# Editing a minibinder against an Acidithiobacillus Crp/Fnr regulator

The target is a Crp/Fnr family transcriptional regulator from Acidithiobacillus.

Target sequence: MERLRRTEIFSVWSDEDLSHLFKGARVLEMSVGQILFLEGDAATAFYFLLDGQVKLVTSAADGHEKIVDILQGGDLFAEAVAFLGYRYPVQAIAAMPSRVLEIPLTIFLVTLQQHQELMLQMLGRLSLRLRHLIMELRHLTVESADQRVVGYLLELCPSGNSPVSLLLPAKKAMIAARLGLTPETFSRVLKRLREEHLITVEKLKIYIHRPSALRQWAKEDR

Starting binder: RWEEIFRIFARMFEILAELQGLDAALDRQEETGDDSAEATRNPERVRALREEYERLRREVDRLRRQ

Co-folded model of the target and the binder:
Amino acid sequence: MERLRRTEIFSVWSDEDLSHLFKGARVLEMSVGQILFLEGDAATAFYFLLDGQVKLVTSAADGHEKIVDILQGGDLFAEAVAFLGYRYPVQAIAAMPSRVLEIPLTIFLVTLQQHQELMLQMLGRLSLRLRHLIMELRHLTVESADQRVVGYLLELCPSGNSPVSLLLPAKKAMIAARLGLTPETFSRVLKRLREEHLITVEKLKIYIHRPSALRQWAKEDR
Amino acid sequence: RWEEIFRIFARMFEILAELQGLDAALDRQEETGDDSAEATRNPERVRALREEYERLRREVDRLRRQ
């Protein structure tokens, strides 16, 4: 019970909801090479790896086995089938002697349907984890000057698609330096945005006509 | 309402799984010197996932205000 609560998805579950889930759960023991489920099998459960090692594999187009993930004790897996469809997208194979907790999808989904606020709390936790991983991986992205400027402007906006007026918090030269751009390049991007009728600029005040169009424009950089 | 929340959760799960795979591939590359372009040189994929995450986050904000 406590180990399952350490996972992001169950971290906000009450003791009562976890106890109810455990009533349908059981421990399975697996030998090396034992298959837990095949790619394409109808899914009735997801799993928590108690100890051992499980590999998730899929078939590549050339017939080779491709390892998608290697799981250790404390890892939850196949839980996505509850949300994405009721067929396993990969095969699960024990890479060493292992014990897994089998959790029925039906009990899990019924609990979520009865507690929609719990679902929103779980979504908040998942959102925080996604934010952290994206930040850790951002050095792998190559952003153009257009994308840096648009991203900055959109960070200053309230959420939504309504037209918005915002005030730049600093002079253009300081903002350009923060974005790793020359002042000339920053001004050039703003000029392009004005020419495309996406913004209107008045000193330090910027009027964004359609934030969704601004987002899309940045994505279209050839 | 339930179906919309469910869909957002499903998409965030897909994004999480892909980001975790990219993170694990990067760690393996550092330890082994694996220079696979697929594992670490897919900045377009990370960018696309970030953009979708930001769109989903805005949808969540909208739902929480309702």

Every structure and every effect on binding described here is a computer prediction, not a measurement.

## 1. What does a charge do at position 19?

L19E replaces a leucine in the binder's first helix with glutamate. The starting design, our current lead, has no reliable placement on the target, so its contacts are unknown. Computed binding goes down. The variant cannot be placed either, though losing a hydrophobic side chain is a plausible cost.

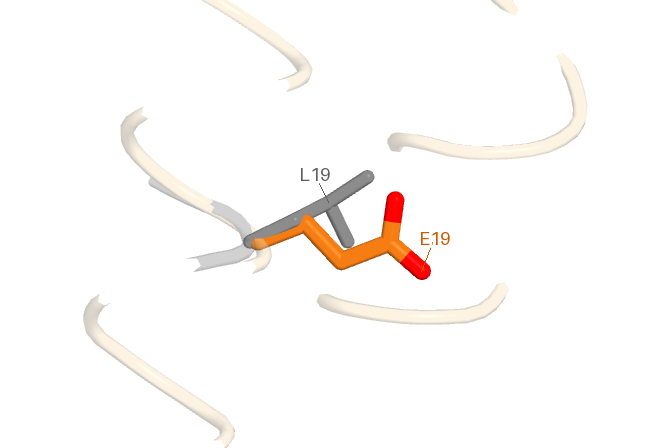
L19E, with the old side chain in gray and the new in orange; target residues, blue in other close-ups, are too distant to draw. In every panel, a dashed line is a polar contact in that particular model; the description keeps to bonds found in a majority of the models.

## 2. Does the binder's Tyr53 need its hydroxyl?

Y53F removes the hydroxyl from a second-helix tyrosine whose partners are unknown. The variant scores about level with the current lead and is set aside. Its placement remains uncertain, so this says little about the hydroxyl's role.

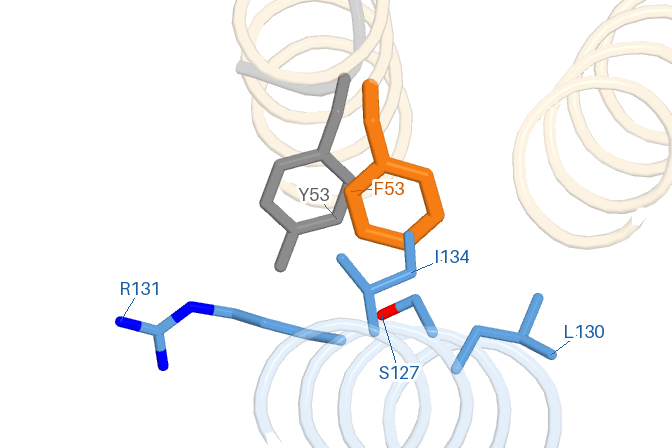
Y53F beside target Ser127, Leu130, Arg131 and Ile134.

## 3. What about an isoleucine and a proline?

L19I reshapes the first-helix leucine, and D61P replaces a second-helix aspartate, neither with known contacts. The pair scores below the current lead. There is still no dependable pose. Proline tends to disrupt helices, but either edit could be responsible.

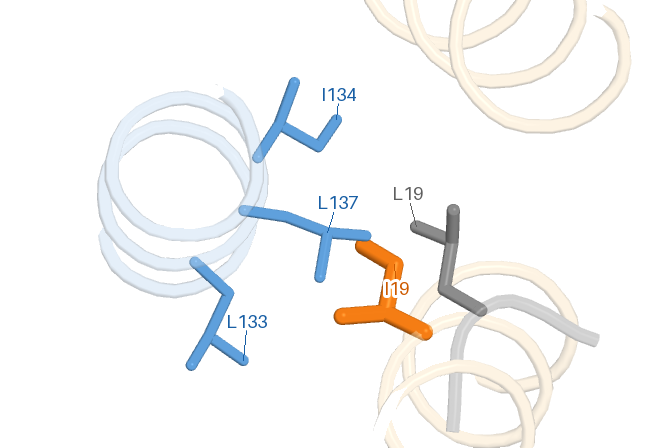
L19I with target Leu133, Ile134 and Leu137.

## 4. Is there room for larger aromatics?

M12W and F13Y enlarge two first-helix neighbors whose contacts are unresolved. Computed binding stays about the same, and neither edit is kept. This variant does settle onto the target: its Trp12 lies against target Leu123, Leu126, Ser127 and Leu130, while its Tyr13 hydrogen-bonds to target Glu79 and touches Ala80, Phe83, Leu84 and Leu126. The rings seem to fit without adding a net benefit.

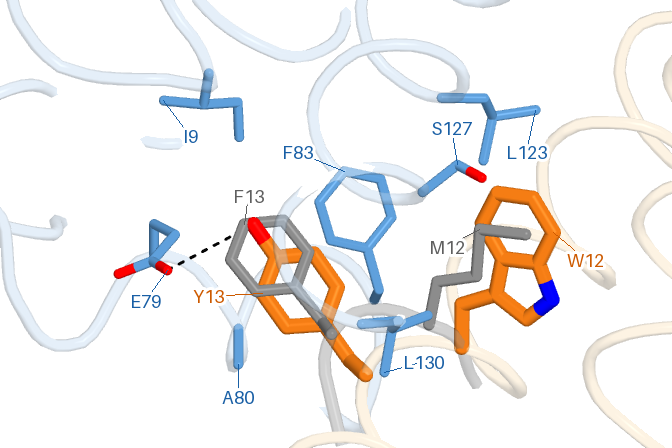
M12W and F13Y among target residues including Glu79, Phe83, Leu123 and Leu130.

## 5. Do two charged positions on the second helix matter?

E51D shortens a glutamate and R58A removes a positive charge, at sites with no established partners. The result is roughly a tie, and the current lead stays. Neither new residue holds a steady target contact, which may explain the indifference.

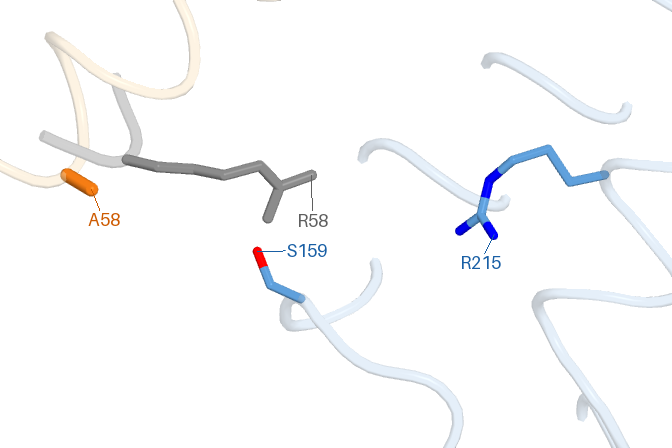
R58A with target Ser159 and Arg215.

## 6. Can charges replace two hydrophobic residues?

I15E and L19K put opposite charges a turn apart on the first helix, where the old residues' contacts are unknown. Computed binding falls. No trustworthy pose shows why, but as with L19E, the binder may be giving up useful nonpolar surface.

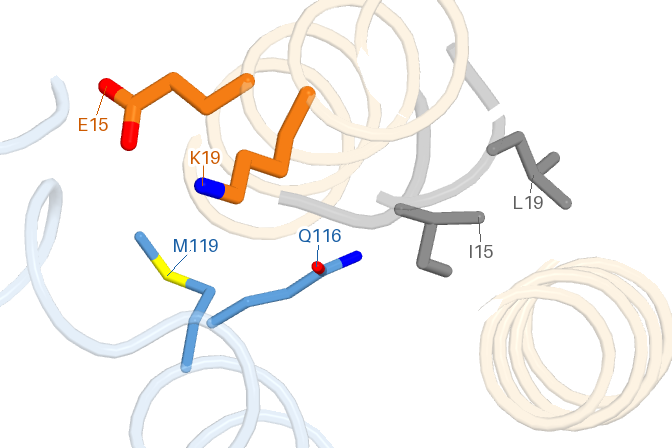
I15E and L19K, with target Gln116 and Met119.

## 7. How does methionine fare at position 5?

I5M exchanges a branched first-helix isoleucine, its partners undefined, for a longer, more flexible side chain. Computed binding goes up, and this variant becomes the current lead. The binder now has a defined pose, with its Met5 against target Gln116, Met119, Leu120 and Leu123. Methionine probably follows this largely nonpolar surface more easily than isoleucine can.

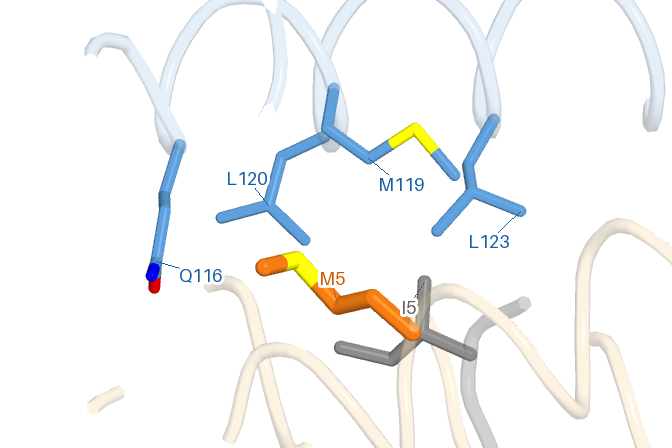
I5M beside target Gln116, Met119, Leu120 and Leu123.

## 8. What happens when arginine replaces the binder's Pro43?

P43R changes a proline at the start of the second helix that rests on target Val142. Computed binding is essentially unchanged, so the edit is not kept. The arginine touches target Leu140 and Thr141, and binder Leu16 picks up target Leu126. This looks like an even trade of contacts.

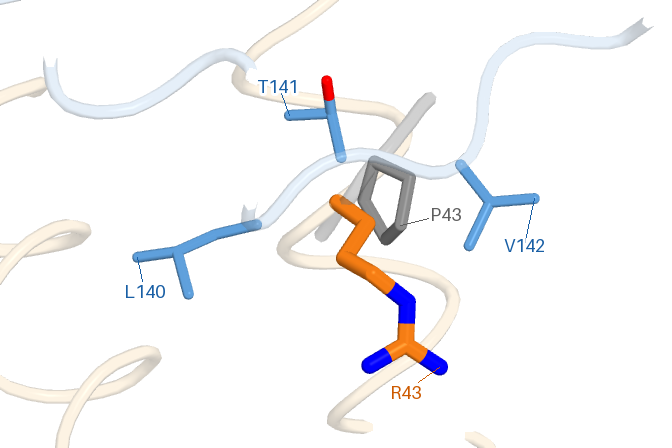
P43R with target Leu140, Thr141 and Val142.

## 9. Can isoleucine stand in for both methionines?

M5I and M12I come together with P43R. Binder Met5 covers the target patch around Met119, Met12 meets target Leu126, Ser127 and Leu130, and Pro43 touches target Val142. The variant scores far below the current lead and loses its defined pose. Undoing I5M probably accounts for some of this. M12I may add to it, whereas P43R alone is neutral.

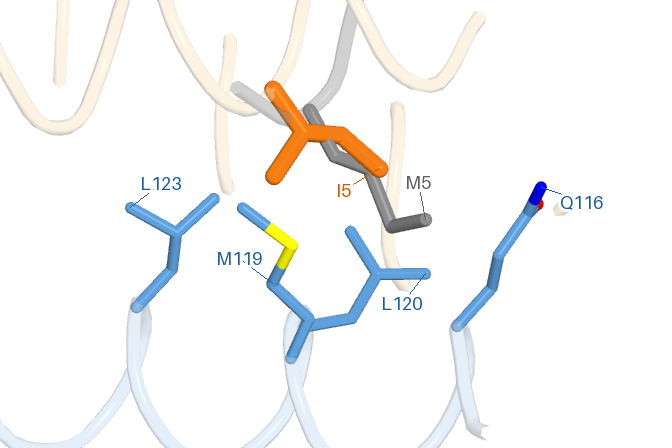
M5I with target Gln116, Met119, Leu120 and Leu123.

## 10. How do polar groups suit the middle of the first helix?

M12Q, F13Y and I15Y each add one. Binder Met12 and Ile15 share target Leu130, while binder Phe13 contacts target Ala80, Phe83, Leu84 and Leu126. Computed binding drops sharply, and the binder can no longer be placed reliably. Burying polar groups against these hydrophobic residues may be costly, although Tyr13 is tolerated in variant 4 and no edit is isolated here.

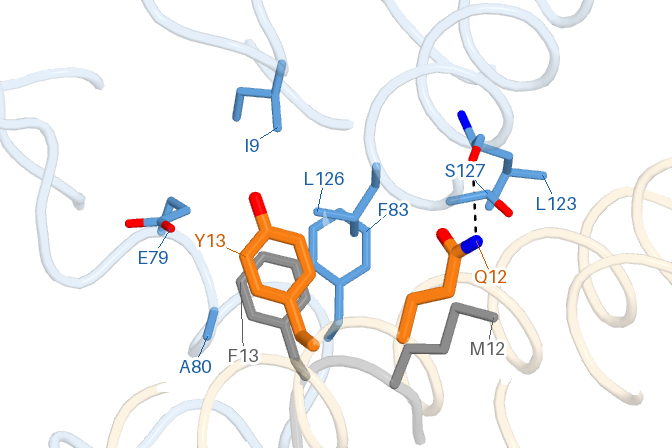
M12Q and F13Y near target residues including Glu79, Phe83, Leu126 and Ser127.

## 11. What comes of editing positions 13, 23 and 43 together?

F13M replaces the ring lying by target Phe83, D23A removes a first-helix charge beside target Leu137, and P43R replaces the proline on target Val142. This variant scores above the current lead, and all three edits carry forward.

Binder Met13 touches target Ile9 and Leu126, and binder Ala23 stays on Leu137. The new Arg43 hydrogen-bonds to the backbone of target Leu140 and lies along Thr141 and Val142. Alanine plausibly suits a leucine neighbor better than aspartate does. Since P43R alone is neutral, the gain likely needs at least one of the other edits.

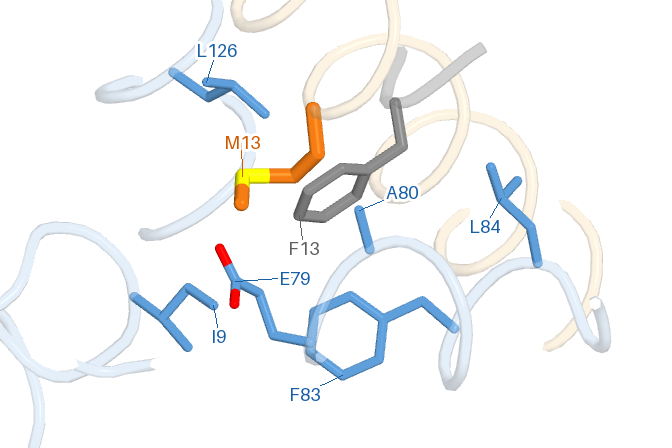
F13M among target Ile9, Glu79, Ala80, Phe83, Leu84 and Leu126.

## 12. What if the arginines are redistributed?

R11Q and R64Y remove arginines that only graze the target, the former at Leu84 and the latter at Leu120 and Gly124. M12R puts one where methionine meets target Leu126, Ser127 and Leu130. Computed binding goes down steeply, leaving no dependable pose. A charge between two leucines is the likeliest cause, though the edits are not separated.

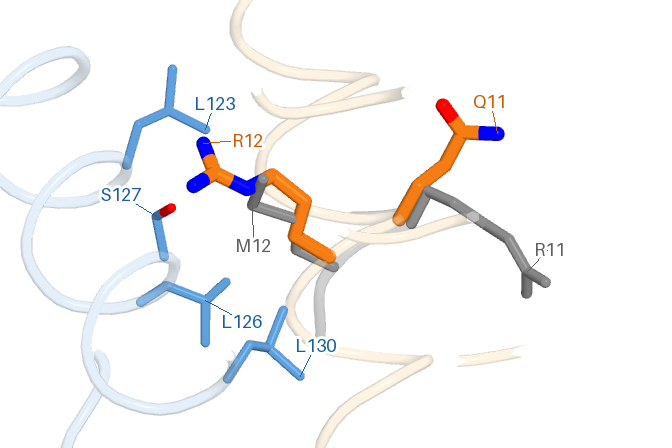
R11Q and M12R with target Leu123, Leu126, Ser127 and Leu130.

## 13. How does a less positive second helix fare?

R47N replaces an arginine that hydrogen-bonds to the backbone of target Val142. R50E reverses the charge of one that touches target Ile134 and pairs with Glu143, but also sits near the target's Arg138. Computed binding rises, and the current lead takes on both edits.

Binder Glu50 keeps the Ile134 contact and forms a salt bridge with Arg138, while binder Asn47 only brushes target Thr141. Turning repulsion into attraction is a likely explanation, though R47N may contribute.

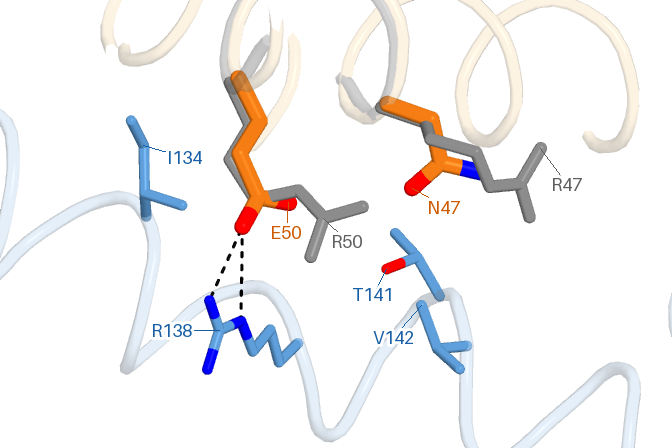
R47N and R50E with target Ile134, Arg138, Thr141 and Val142.

## 14. Can three scattered contacts be changed at once?

F6I removes a first-helix ring from target Phe83. On the second helix, V46D charges a site touching target Leu137 and Thr141, and R64L replaces an arginine lying on target Leu120. The variant lands far below the current lead, with its placement uncertain. Lost aromatic packing and an aspartate beside a leucine are both plausible causes.

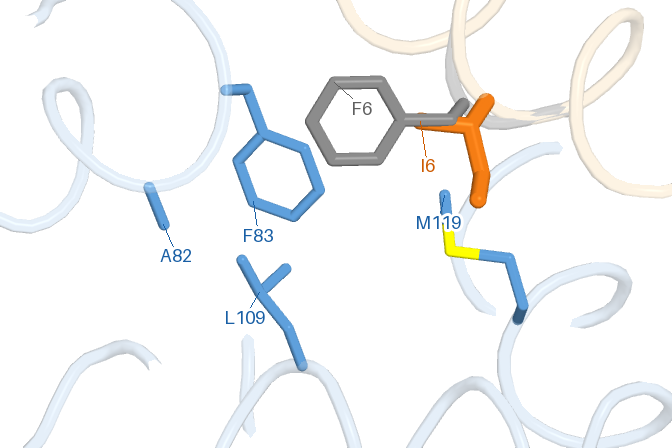
F6I with target Ala82, Phe83, Leu109 and Met119.

## 15. Does size matter among the hydrophobic residues?

I8V shrinks a first-helix residue on target Leu123, and L19F enlarges one against target Leu133, Ile134 and Leu137. Computed binding goes down. Both new residues keep those partners, and the phenylalanine even adds target Leu130, while binder Met13 shifts away from target Ala80. The contacts do not clearly explain the loss, and touching more residues need not mean fitting better.

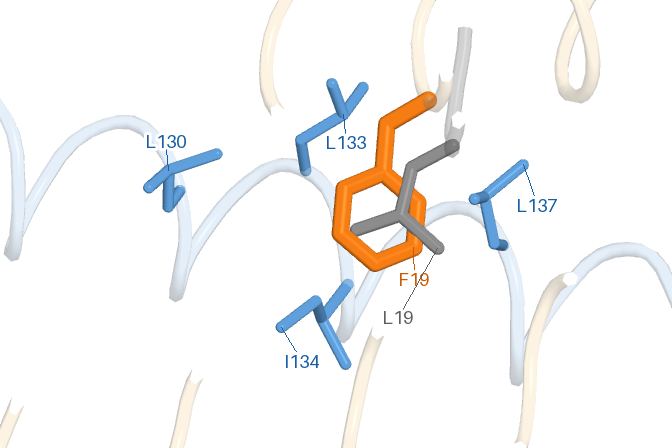
L19F against target Leu130, Leu133, Ile134 and Leu137.

## 16. Will threonine serve at position 15?

I15T puts a smaller, hydroxyl-bearing side chain where isoleucine touches target Leu130. It scores below the current lead. Threonine still reaches Leu130 but offers less nonpolar surface, the probable cost. Contacts also shift elsewhere: some appear, while binder Met5 loses target Gln116 and binder Leu19 loses target Leu137.

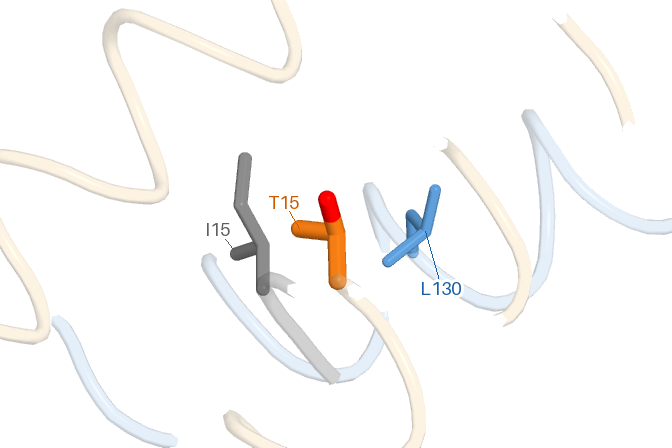
I15T beside target Leu130.

## 17. What if two phenylalanines become more polar?

F6E and F9Y alter first-helix rings that share target Phe83, with binder Phe9 also contacting target Met119, Met122, Leu123 and Leu126. E44V changes a second-helix residue with no lasting target contact. Computed binding falls a long way, and no reliable pose remains. This greasy patch probably accommodates a charge or hydroxyl poorly, though the individual effects are unknown.

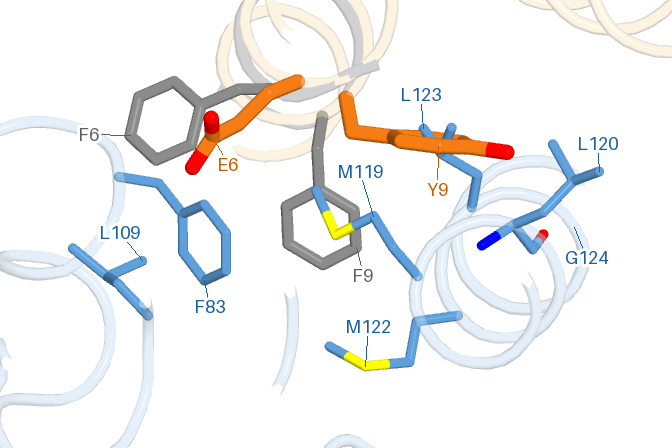
F6E and F9Y among target residues including Phe83, Met119, Met122 and Leu123.

## 18. What do valine at 20 and arginine at 50 do?

Q20V replaces a first-helix glutamine that skims target Arg129 and Leu133. E50R replaces the glutamate paired with target Arg138. The variant scores far below the current lead. Binder Val20 hardly reaches Leu133, and binder Arg50 stays on target Ile134 but pairs with Glu143 instead. Together with variant 13, this suggests that the bridge to Arg138 is the more valuable one, although position 50 never changes alone.

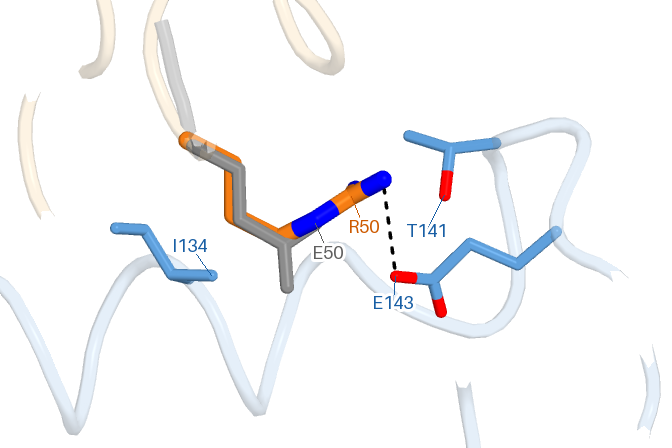
E50R with target Ile134, Thr141 and Glu143.

## What does this target want from a binder?

The best design overall is variant 13, carrying I5M, F13M, D23A, P43R, R47N and R50E. It scores far above the start, and its interface is predicted with confidence.

Final binder: RWEEMFRIFARMMEILAELQGLAAALDRQEETGDDSAEATRNRERVNALEEEYERLRREVDRLRRQ

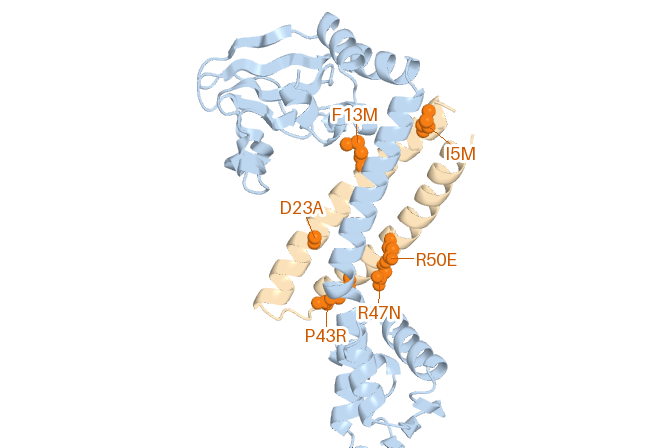
The final complex, with the target in pale blue, the binder in pale orange and side chains that differ from the start as orange spheres.

The predictions favor a long hydrophobic face on the binder's first helix. At one end, binder Trp2, Met5, Phe6, Ile8 and Phe9 cover the target surface around Phe83, Met119 and Leu123. In the middle, binder Met13 meets target Ala80 and Phe83, while binder Met12, Ile15 and Leu16 surround target Leu130. Binder Leu19 and Ala23 extend the face to target Leu137. Single edits support methionine over isoleucine at 5, isoleucine over threonine at 15, and leucine over glutamate at 19.

On the second helix, the predictions favor glutamate at 50, opposite target Arg138, though the evidence comes from paired edits. Binder Arg43 and Val46 rest on target Thr141, and binder Val60 and Arg64 reach target Leu123 and Leu120, respectively. Binder Tyr53 hydrogen-bonds to target Ser127, a bond whose worth is untested in the final design.

Computed binding generally suffers when charged or small polar side chains enter the hydrophobic face. It also falls in combinations that put aspartate at 46, arginine back at 50 or proline at 61, or that resize positions 8 and 19. The modelled preference is for well-fitted nonpolar side chains along the target's helices, with a complementary charge beside its Arg138.